# Substitutions in a nanobody against a flavin reductase

The surface this nanobody covers on the flavin reductase of a Bacteroidota bacterium is a patchwork of loops, strands and a short stretch of helix, with charged and hydrophobic side chains intermixed. All structures and binding outcomes here are computed rather than measured.

Target sequence: MPMKSVKHFTGDDILALPKAYRRTLVNSLNGYKSLCLCGTMNVEGTPNLSLFNSVIHVGANPPLMGLLIRPDVVPRHTLTNMEATGAFTLNHVHEGIYHQAHQASARYPGDVSEFEAVGLSPEYSRLRAPYVGEARVKIGLVVQERHRILANQTLFVVGRVEEVFVPGDALRPDGFLDPERAGSLAGAALDGYYQGKRLARLSYAKPDHDIREIDTDADLPDLTFL

Starting nanobody: EVQLVESGGGLVQPGGSLRLSCAASGVTLSDYDVGWFRQAPGKGREFVATHFIYTYGDRTNYADSVKGRFTISRDNAGNSVYLQMNSLRAEDTAVYYCLFYEVGTVLGPPPPKYWGQGTQVTVSS

Predicted starting complex, target first:
Amino acid sequence: MPMKSVKHFTGDDILALPKAYRRTLVNSLNGYKSLCLCGTMNVEGTPNLSLFNSVIHVGANPPLMGLLIRPDVVPRHTLTNMEATGAFTLNHVHEGIYHQAHQASARYPGDVSEFEAVGLSPEYSRLRAPYVGEARVKIGLVVQERHRILANQTLFVVGRVEEVFVPGDALRPDGFLDPERAGSLAGAALDGYYQGKRLARLSYAKPDHDIREIDTDADLPDLTFL
Amino acid sequence: EVQLVESGGGLVQPGGSLRLSCAASGVTLSDYDVGWFRQAPGKGREFVATHFIYTYGDRTNYADSVKGRFTISRDNAGNSVYLQMNSLRAEDTAVYYCLFYEVGTVLGPPPPKYWGQGTQVTVSS
């Protein structure tokens, strides 16, 4: 069905929008966003939990992920804890916990743990940061770099992956962690939560070669035969 | 039984140096992450320095107030942790504690942690 009209906004138009409208529009321009609960703790062991929808792949070797943090919000325990321990976790949000994940973005008093407030359970492994026990995909990271974005003072924190826990049936023979099988949700704007549905996985694109759909269960050998 | 004993505190003039030691018994230090904390009178306990061992190497972290002046180190063979404190200031006056964290191996409850008894550092003329 063709679009009936196109809405056009210049940069000046966006700056002139009412504050709430501009915030909603600009936050939705990314489309679907990677959505994770970030676990940190202070050096005394007090756990904290925050919801982030600006989680970024940075590289596979070394295995790096990034997280955008807005320091203009009242200083969150997340940054203080990362400084003190050098560690944090990223936990995928699934349909069973997205209400609790959303509530974790609320501004709780400093003496209240978000885990307790929203009814999620901290779990611990090698890192000095809590995982979300109810999460299916759990990623433990060590802070590598921090970069300030001068335009709005946002911090880009780069973490190196230290350990990963994934559902066995979501990890495909070629190493693909299937977010649909893991139940991993995507966010949109500040309040949208979506289940993704895969259209296809496609063969590596090359100039002048046809792409094909690949069957992740049929196109690759079982790793047990290698 | 895990026991941690700090030593090396005392009275020092501003600009001076001290080296704190934390001797551990009942443990193998290489199985632990370590840190130093301090508590000034009437204030909460604050982190000073941590040394955590991760797969991709050691991580040292310092509170902003001590960066460039303090250095944490450990001697696994001697089962001891150190804090070298240089360019001391009056605001560094506090009781200093070492803390050992067990390294967890499987998802579970928080691993045990052990505090030392503390050693007083006083920076005054």

Residues are numbered sequentially along each chain, not by an antibody scheme. Each design is built on and compared with the reference, the best design so far.

## V106T

Problem: What follows when V106 in CDR3 becomes a polar residue of similar shape?

Solution: With V106T, predicted affinity is much higher, and this design becomes the reference. Valine only grazes target Y124 and S125, and threonine adds just a light touch on F165. Elsewhere, binder T50 loses its hydrogen bond to target A84, and binder Y101 its packing against target V43. These contacts do not explain the gain.

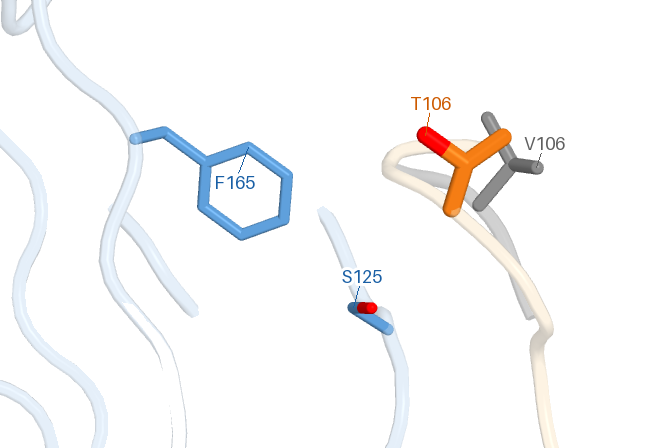
V106T beside target S125 and F165, with the old side chain gray, the new one orange and target residues blue. Throughout, dashed lines are the polar contacts of just the one model drawn; the discussion ignores those that don't recur across predictions.

## L107Y

Problem: How does an aromatic ring fare at CDR3 position 107?

Solution: L107Y underperforms badly in silico. Leucine nestles among target E123, Y131, K138 and F165, whereas the tyrosine design cannot be placed reliably. The site may be too tight for a larger, more rigid side chain.

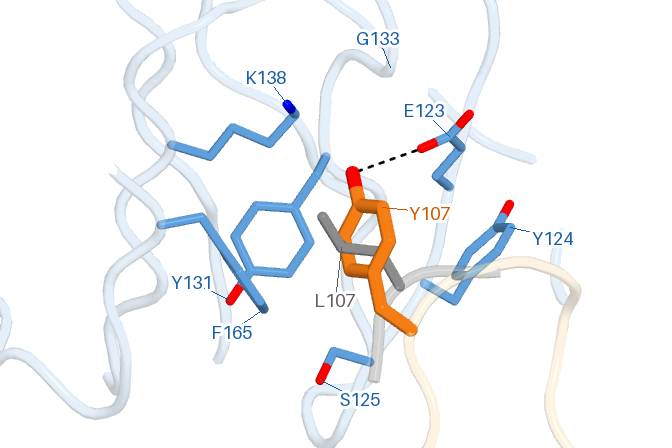
L107Y with target residues including E123, Y131, K138 and F165.

## Y54N

Problem: What does a small amide do in place of Y54 in CDR2?

Solution: Y54N makes the modelled interaction much weaker. Tyrosine hydrogen-bonds to the backbone of target T85 and lies against A87, L127 and V142, while asparagine merely brushes R126 and E162. The nanobody shifts, and a new salt bridge from its R59 to target E162 apparently cannot compensate.

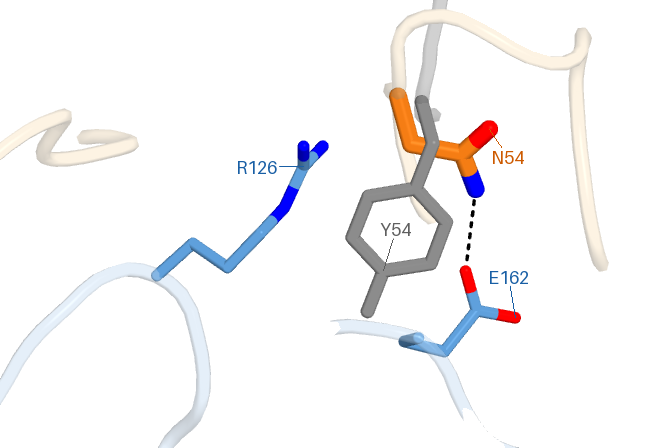
Y54N near target R126 and E162, with the old binder overlaid on the new pose.

## L107Y/P110D

Problem: What happens when L107Y is paired with an acid further along CDR3?

Solution: Computed binding goes down sharply with L107Y/P110D. In the reference, binder L107 sits by target Y131 and F165, and binder P110 rests on target Y124. The new design has no dependable binding position. L107Y alone has that effect, so the aspartate's role is unknown.

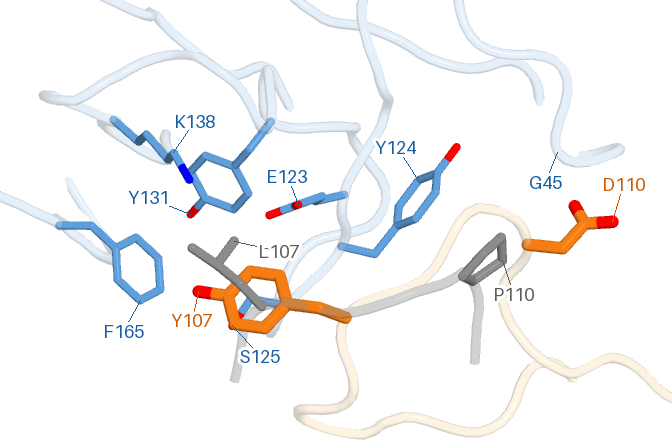
L107Y/P110D with target residues including G45, Y124, Y131 and F165.

## Y54F

Problem: What is the effect of removing only the hydroxyl from binder Y54?

Solution: Y54F is expected to reduce affinity greatly. The ring still meets target T85, G86 and V142, but the hydrogen bond to the T85 backbone is gone, as is the packing against A87 and L127. The hydroxyl probably both satisfies a backbone polar group and helps seat the ring.

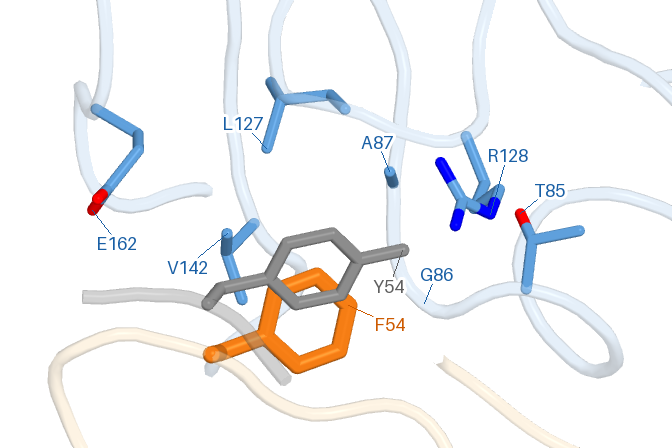
Y54F with target residues including T85, G86, A87, L127 and V142.

## Y101I/G104R

Problem: How does CDR3 respond to losing a ring and gaining an arginine?

Solution: Y101I/G104R outperforms the reference in silico and is carried forward. Isoleucine gives up the tyrosine's hydrogen bond to the backbone of target V43 and only skims R128. Where glycine made a backbone hydrogen bond with target S125, arginine lies along Y124 and S125. Binder L107 also gains contact with target Y124. Fuller coverage of this loop may outweigh the lost bonds, though neither substitution is tested alone.

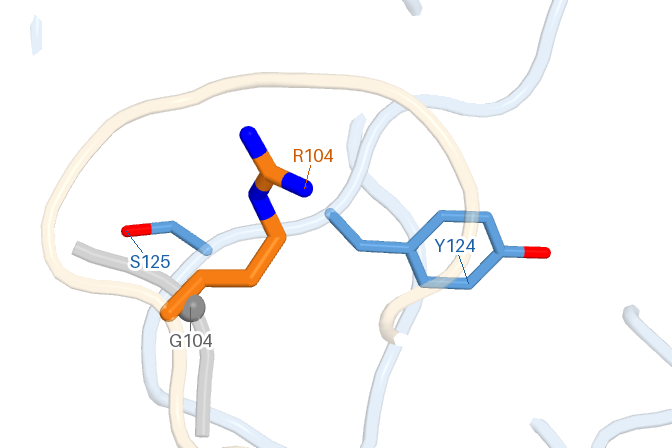
G104R beside target Y124 and S125.

## T50S/P110I/K113L

Problem: What comes of a smaller residue in CDR2 plus two aliphatic substitutions in CDR3?

Solution: Predicted affinity is lower for T50S/P110I/K113L. Serine lacks threonine's packing against target V43, and leucine cannot make lysine's hydrogen bond to the backbone of target E44. Binder I110 keeps target Y124 and adds G45, but binder P111 comes away from that tyrosine. Any of these losses could be responsible.

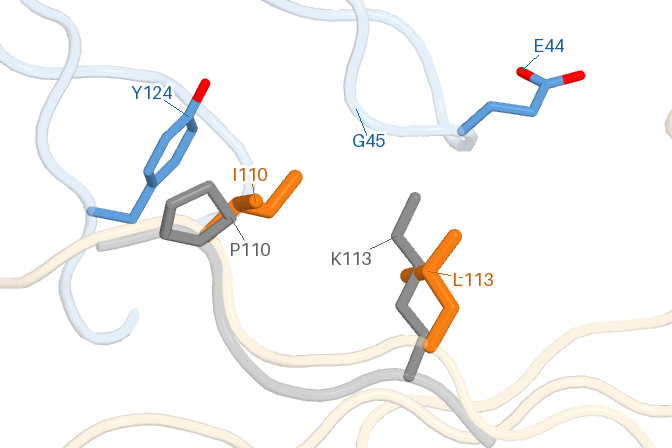
P110I and K113L with target E44, G45 and Y124.

## Y54F/R104M/P110S

Problem: How does Y54F fare alongside methionine and serine in CDR3?

Solution: Under Y54F/R104M/P110S, the modelled interaction gets far weaker. Phenylalanine retains the packing against target A87, L127 and V142 this time, yet still lacks the bond to T85. Methionine keeps target S125 but loses Y124, while serine stays against Y124 as proline did. The missing hydroxyl is a likely cause, given Y54F alone, though the other substitutions may contribute.

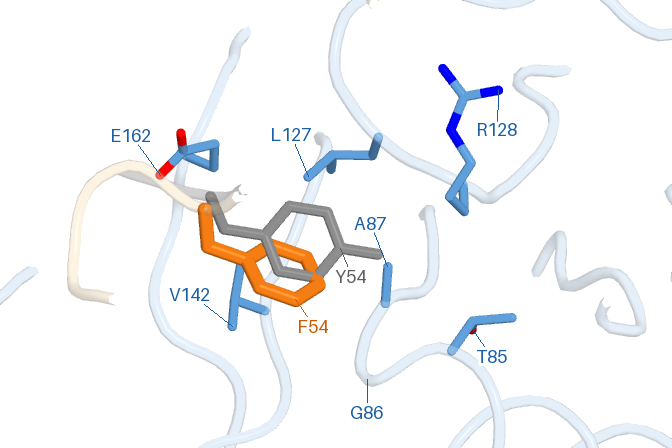
Y54F amid target residues including T85, A87, L127 and V142.

## E102P/P111E

Problem: What if a glutamate and a proline in CDR3 trade places?

Solution: E102P/P111E sends computed binding steeply down. Binder position 102 keeps its backbone hydrogen bond to target R128. However, binder E111 finds no lasting partner where proline leaned on target Y124, and binder L107 loses that ring too. Looser packing there, or proline's constraint on the backbone at 102, may be the cause.

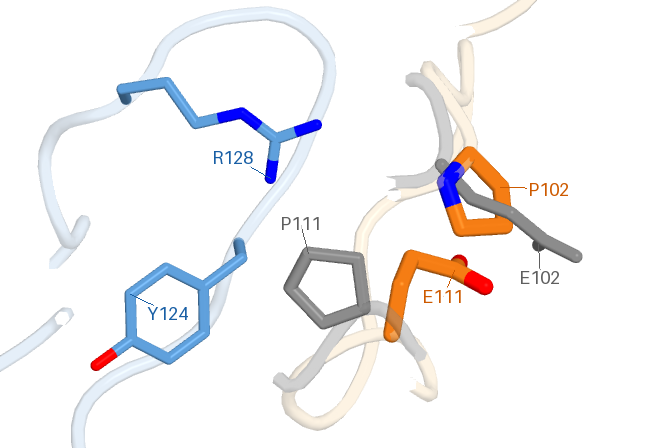
E102P/P111E with target Y124 and R128.

## T55S/Y56L/P109G

Problem: What is the result of smaller side chains at CDR2 positions 55 and 56 and CDR3 position 109?

Solution: T55S/Y56L/P109G underperforms in silico. Serine preserves threonine's hydrogen bonding to target E162 but not to R126. Leucine meets target R160, as tyrosine did, and also engages E162. Binder position 109 grazes target Y124 either way. The lost bond to R126 is a plausible cost, but is not isolated.

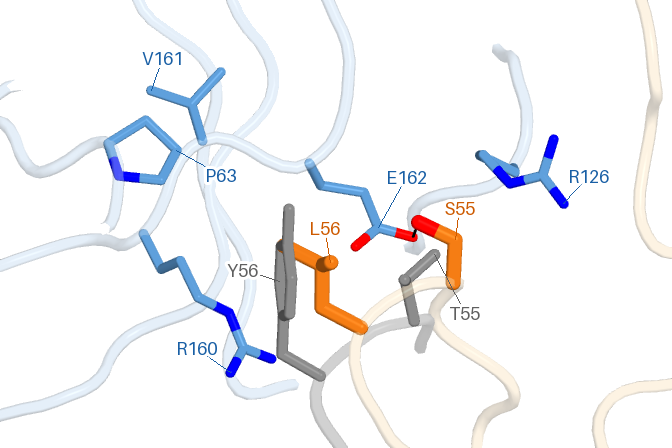
T55S and Y56L with target P63, R126, R160, V161 and E162.

## Y56R/P111A

Problem: How do a positive charge in CDR2 and an alanine in CDR3 affect the interface?

Solution: Y56R/P111A is expected to reduce affinity substantially. Arginine takes the tyrosine's place against target R160, bringing like charges together, and binder T55 loses its backbone hydrogen bond to target E162. Alanine gives up proline's contact with target Y124 and hardly reaches R128. Repulsion and lost packing may both count.

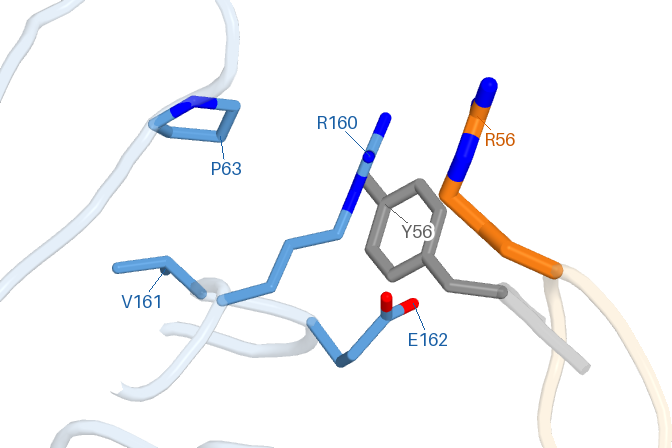
Y56R with target P63, R160, V161 and E162.

## T55E

Problem: What does an acid do at CDR2 position 55?

Solution: The modelled interaction gets weaker with T55E. Threonine hydrogen-bonds to target R126 and E162, holding the latter through its backbone too. Glutamate forms a salt bridge with R126 but abandons E162, which shares its charge. The salt bridge seems worth less than the network it replaces.

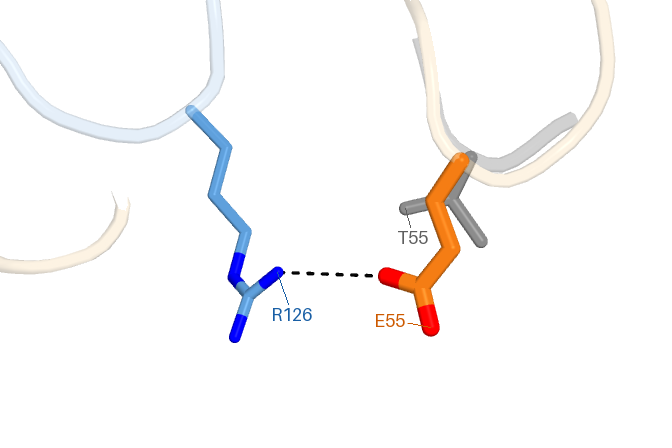
T55E beside target R126, with the old binder overlaid on the new pose.

## T50L/V103I/P109G

Problem: What follows from larger aliphatic residues in CDR2 and CDR3, together with P109G?

Solution: Computed binding goes up with T50L/V103I/P109G, which becomes the reference. The substituted residues keep their target partners: V43 for leucine, R126 for isoleucine and, faintly, Y124 for glycine. Binder T55 and Y56 now press against target E162, and binder I101 against target R128, although binder F52 leaves target V43. The overall fit may be closer, but no single substitution can take the credit.

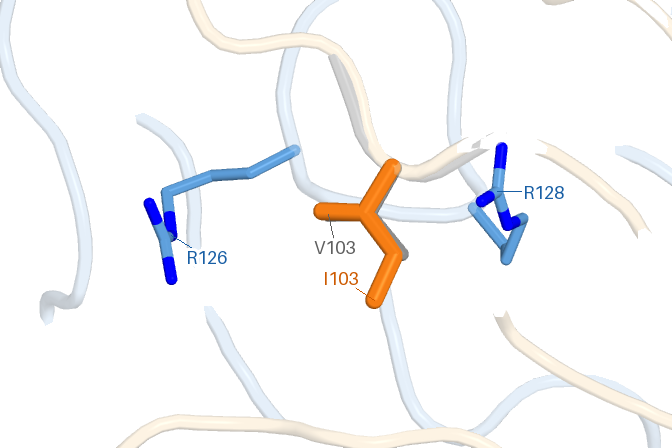
V103I with target R126 and R128.

## R104K

Problem: Does it matter which basic residue occupies CDR3 position 104?

Solution: R104K leaves predicted affinity about the same, so the reference keeps arginine. Both side chains lie along target Y124 and S125, suggesting that arginine's guanidinium group is not specifically needed.

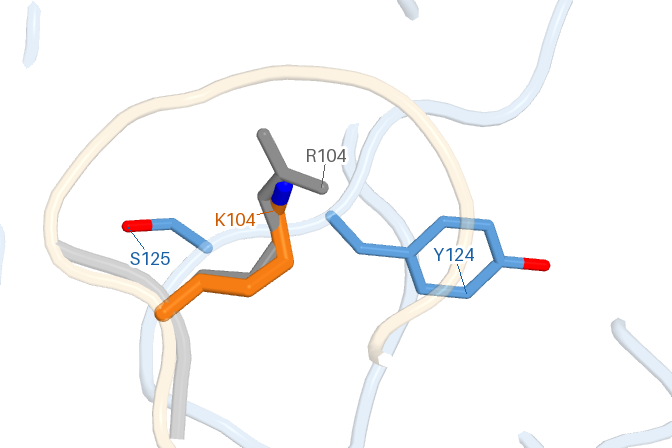
R104K beside target Y124 and S125.

## E102S/K113E

Problem: What happens when one CDR3 charge is removed and another reversed?

Solution: Predicted affinity is far lower with E102S/K113E. In the reference, the backbone of binder E102 hydrogen-bonds to target R128, and binder K113 bonds to the backbone of target E44. The new design yields no trustworthy arrangement. Glutamate cannot donate lysine's hydrogen bond and might be repelled by target E44, but the two substitutions cannot be separated.

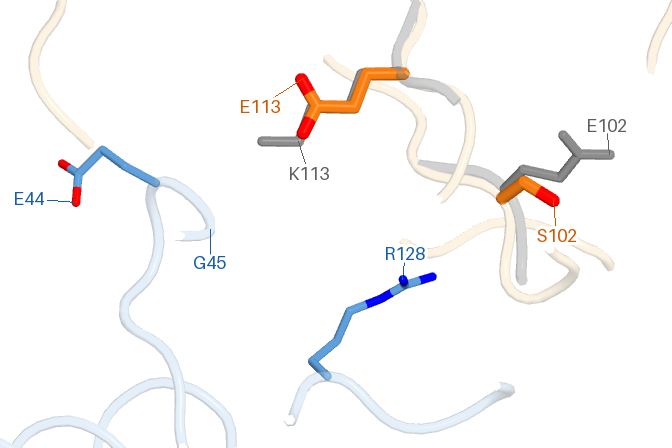
E102S/K113E with target E44, G45 and R128, overlaid on the earlier design's pose.

## What the target wants

The best design overall carries T50L/Y101I/V103I/G104R/V106T/P109G. It far outperforms the starting nanobody in silico, and its interface is predicted with confidence.

Final nanobody: EVQLVESGGGLVQPGGSLRLSCAASGVTLSDYDVGWFRQAPGKGREFVALHFIYTYGDRTNYADSVKGRFTISRDNAGNSVYLQMNSLRAEDTAVYYCLFIEIRTTLGGPPPKYWGQGTQVTVSS

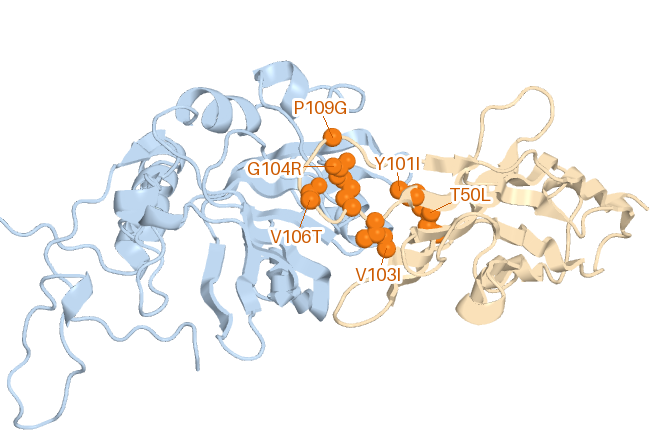
The whole final complex, with the target pale blue, the binder pale orange and side chains that differ from the start as orange spheres.

In CDR2, the predictions favor tyrosine at 54, with its hydroxyl on the backbone of target T85 and its ring against A87, L127 and V142. They favor threonine at 55, hydrogen-bonded to target E162, and tyrosine at 56 against target R160. Binder D33 forms a salt bridge with target R128 and binder F52 lies against it, though neither is varied.

In CDR3, the predictions favor threonine at 106, for unclear reasons, and leucine at 107 beside target Y131 and F165. Target Y124 is surrounded by that leucine, the binder's prolines at 110 and 111, and arginine or lysine at 104. Binder K113 supplies a hydrogen bond to the backbone of target E44. Aliphatic residues at binder positions 50, 101 and 103 and glycine at 109 are supported only in combination.

The predictions argue against removing the binder's hydroxyl at 54, or placing tyrosine at 107 or glutamate at 55. Less directly, they discourage replacing binder P111 and setting like charges beside target R160 or E44.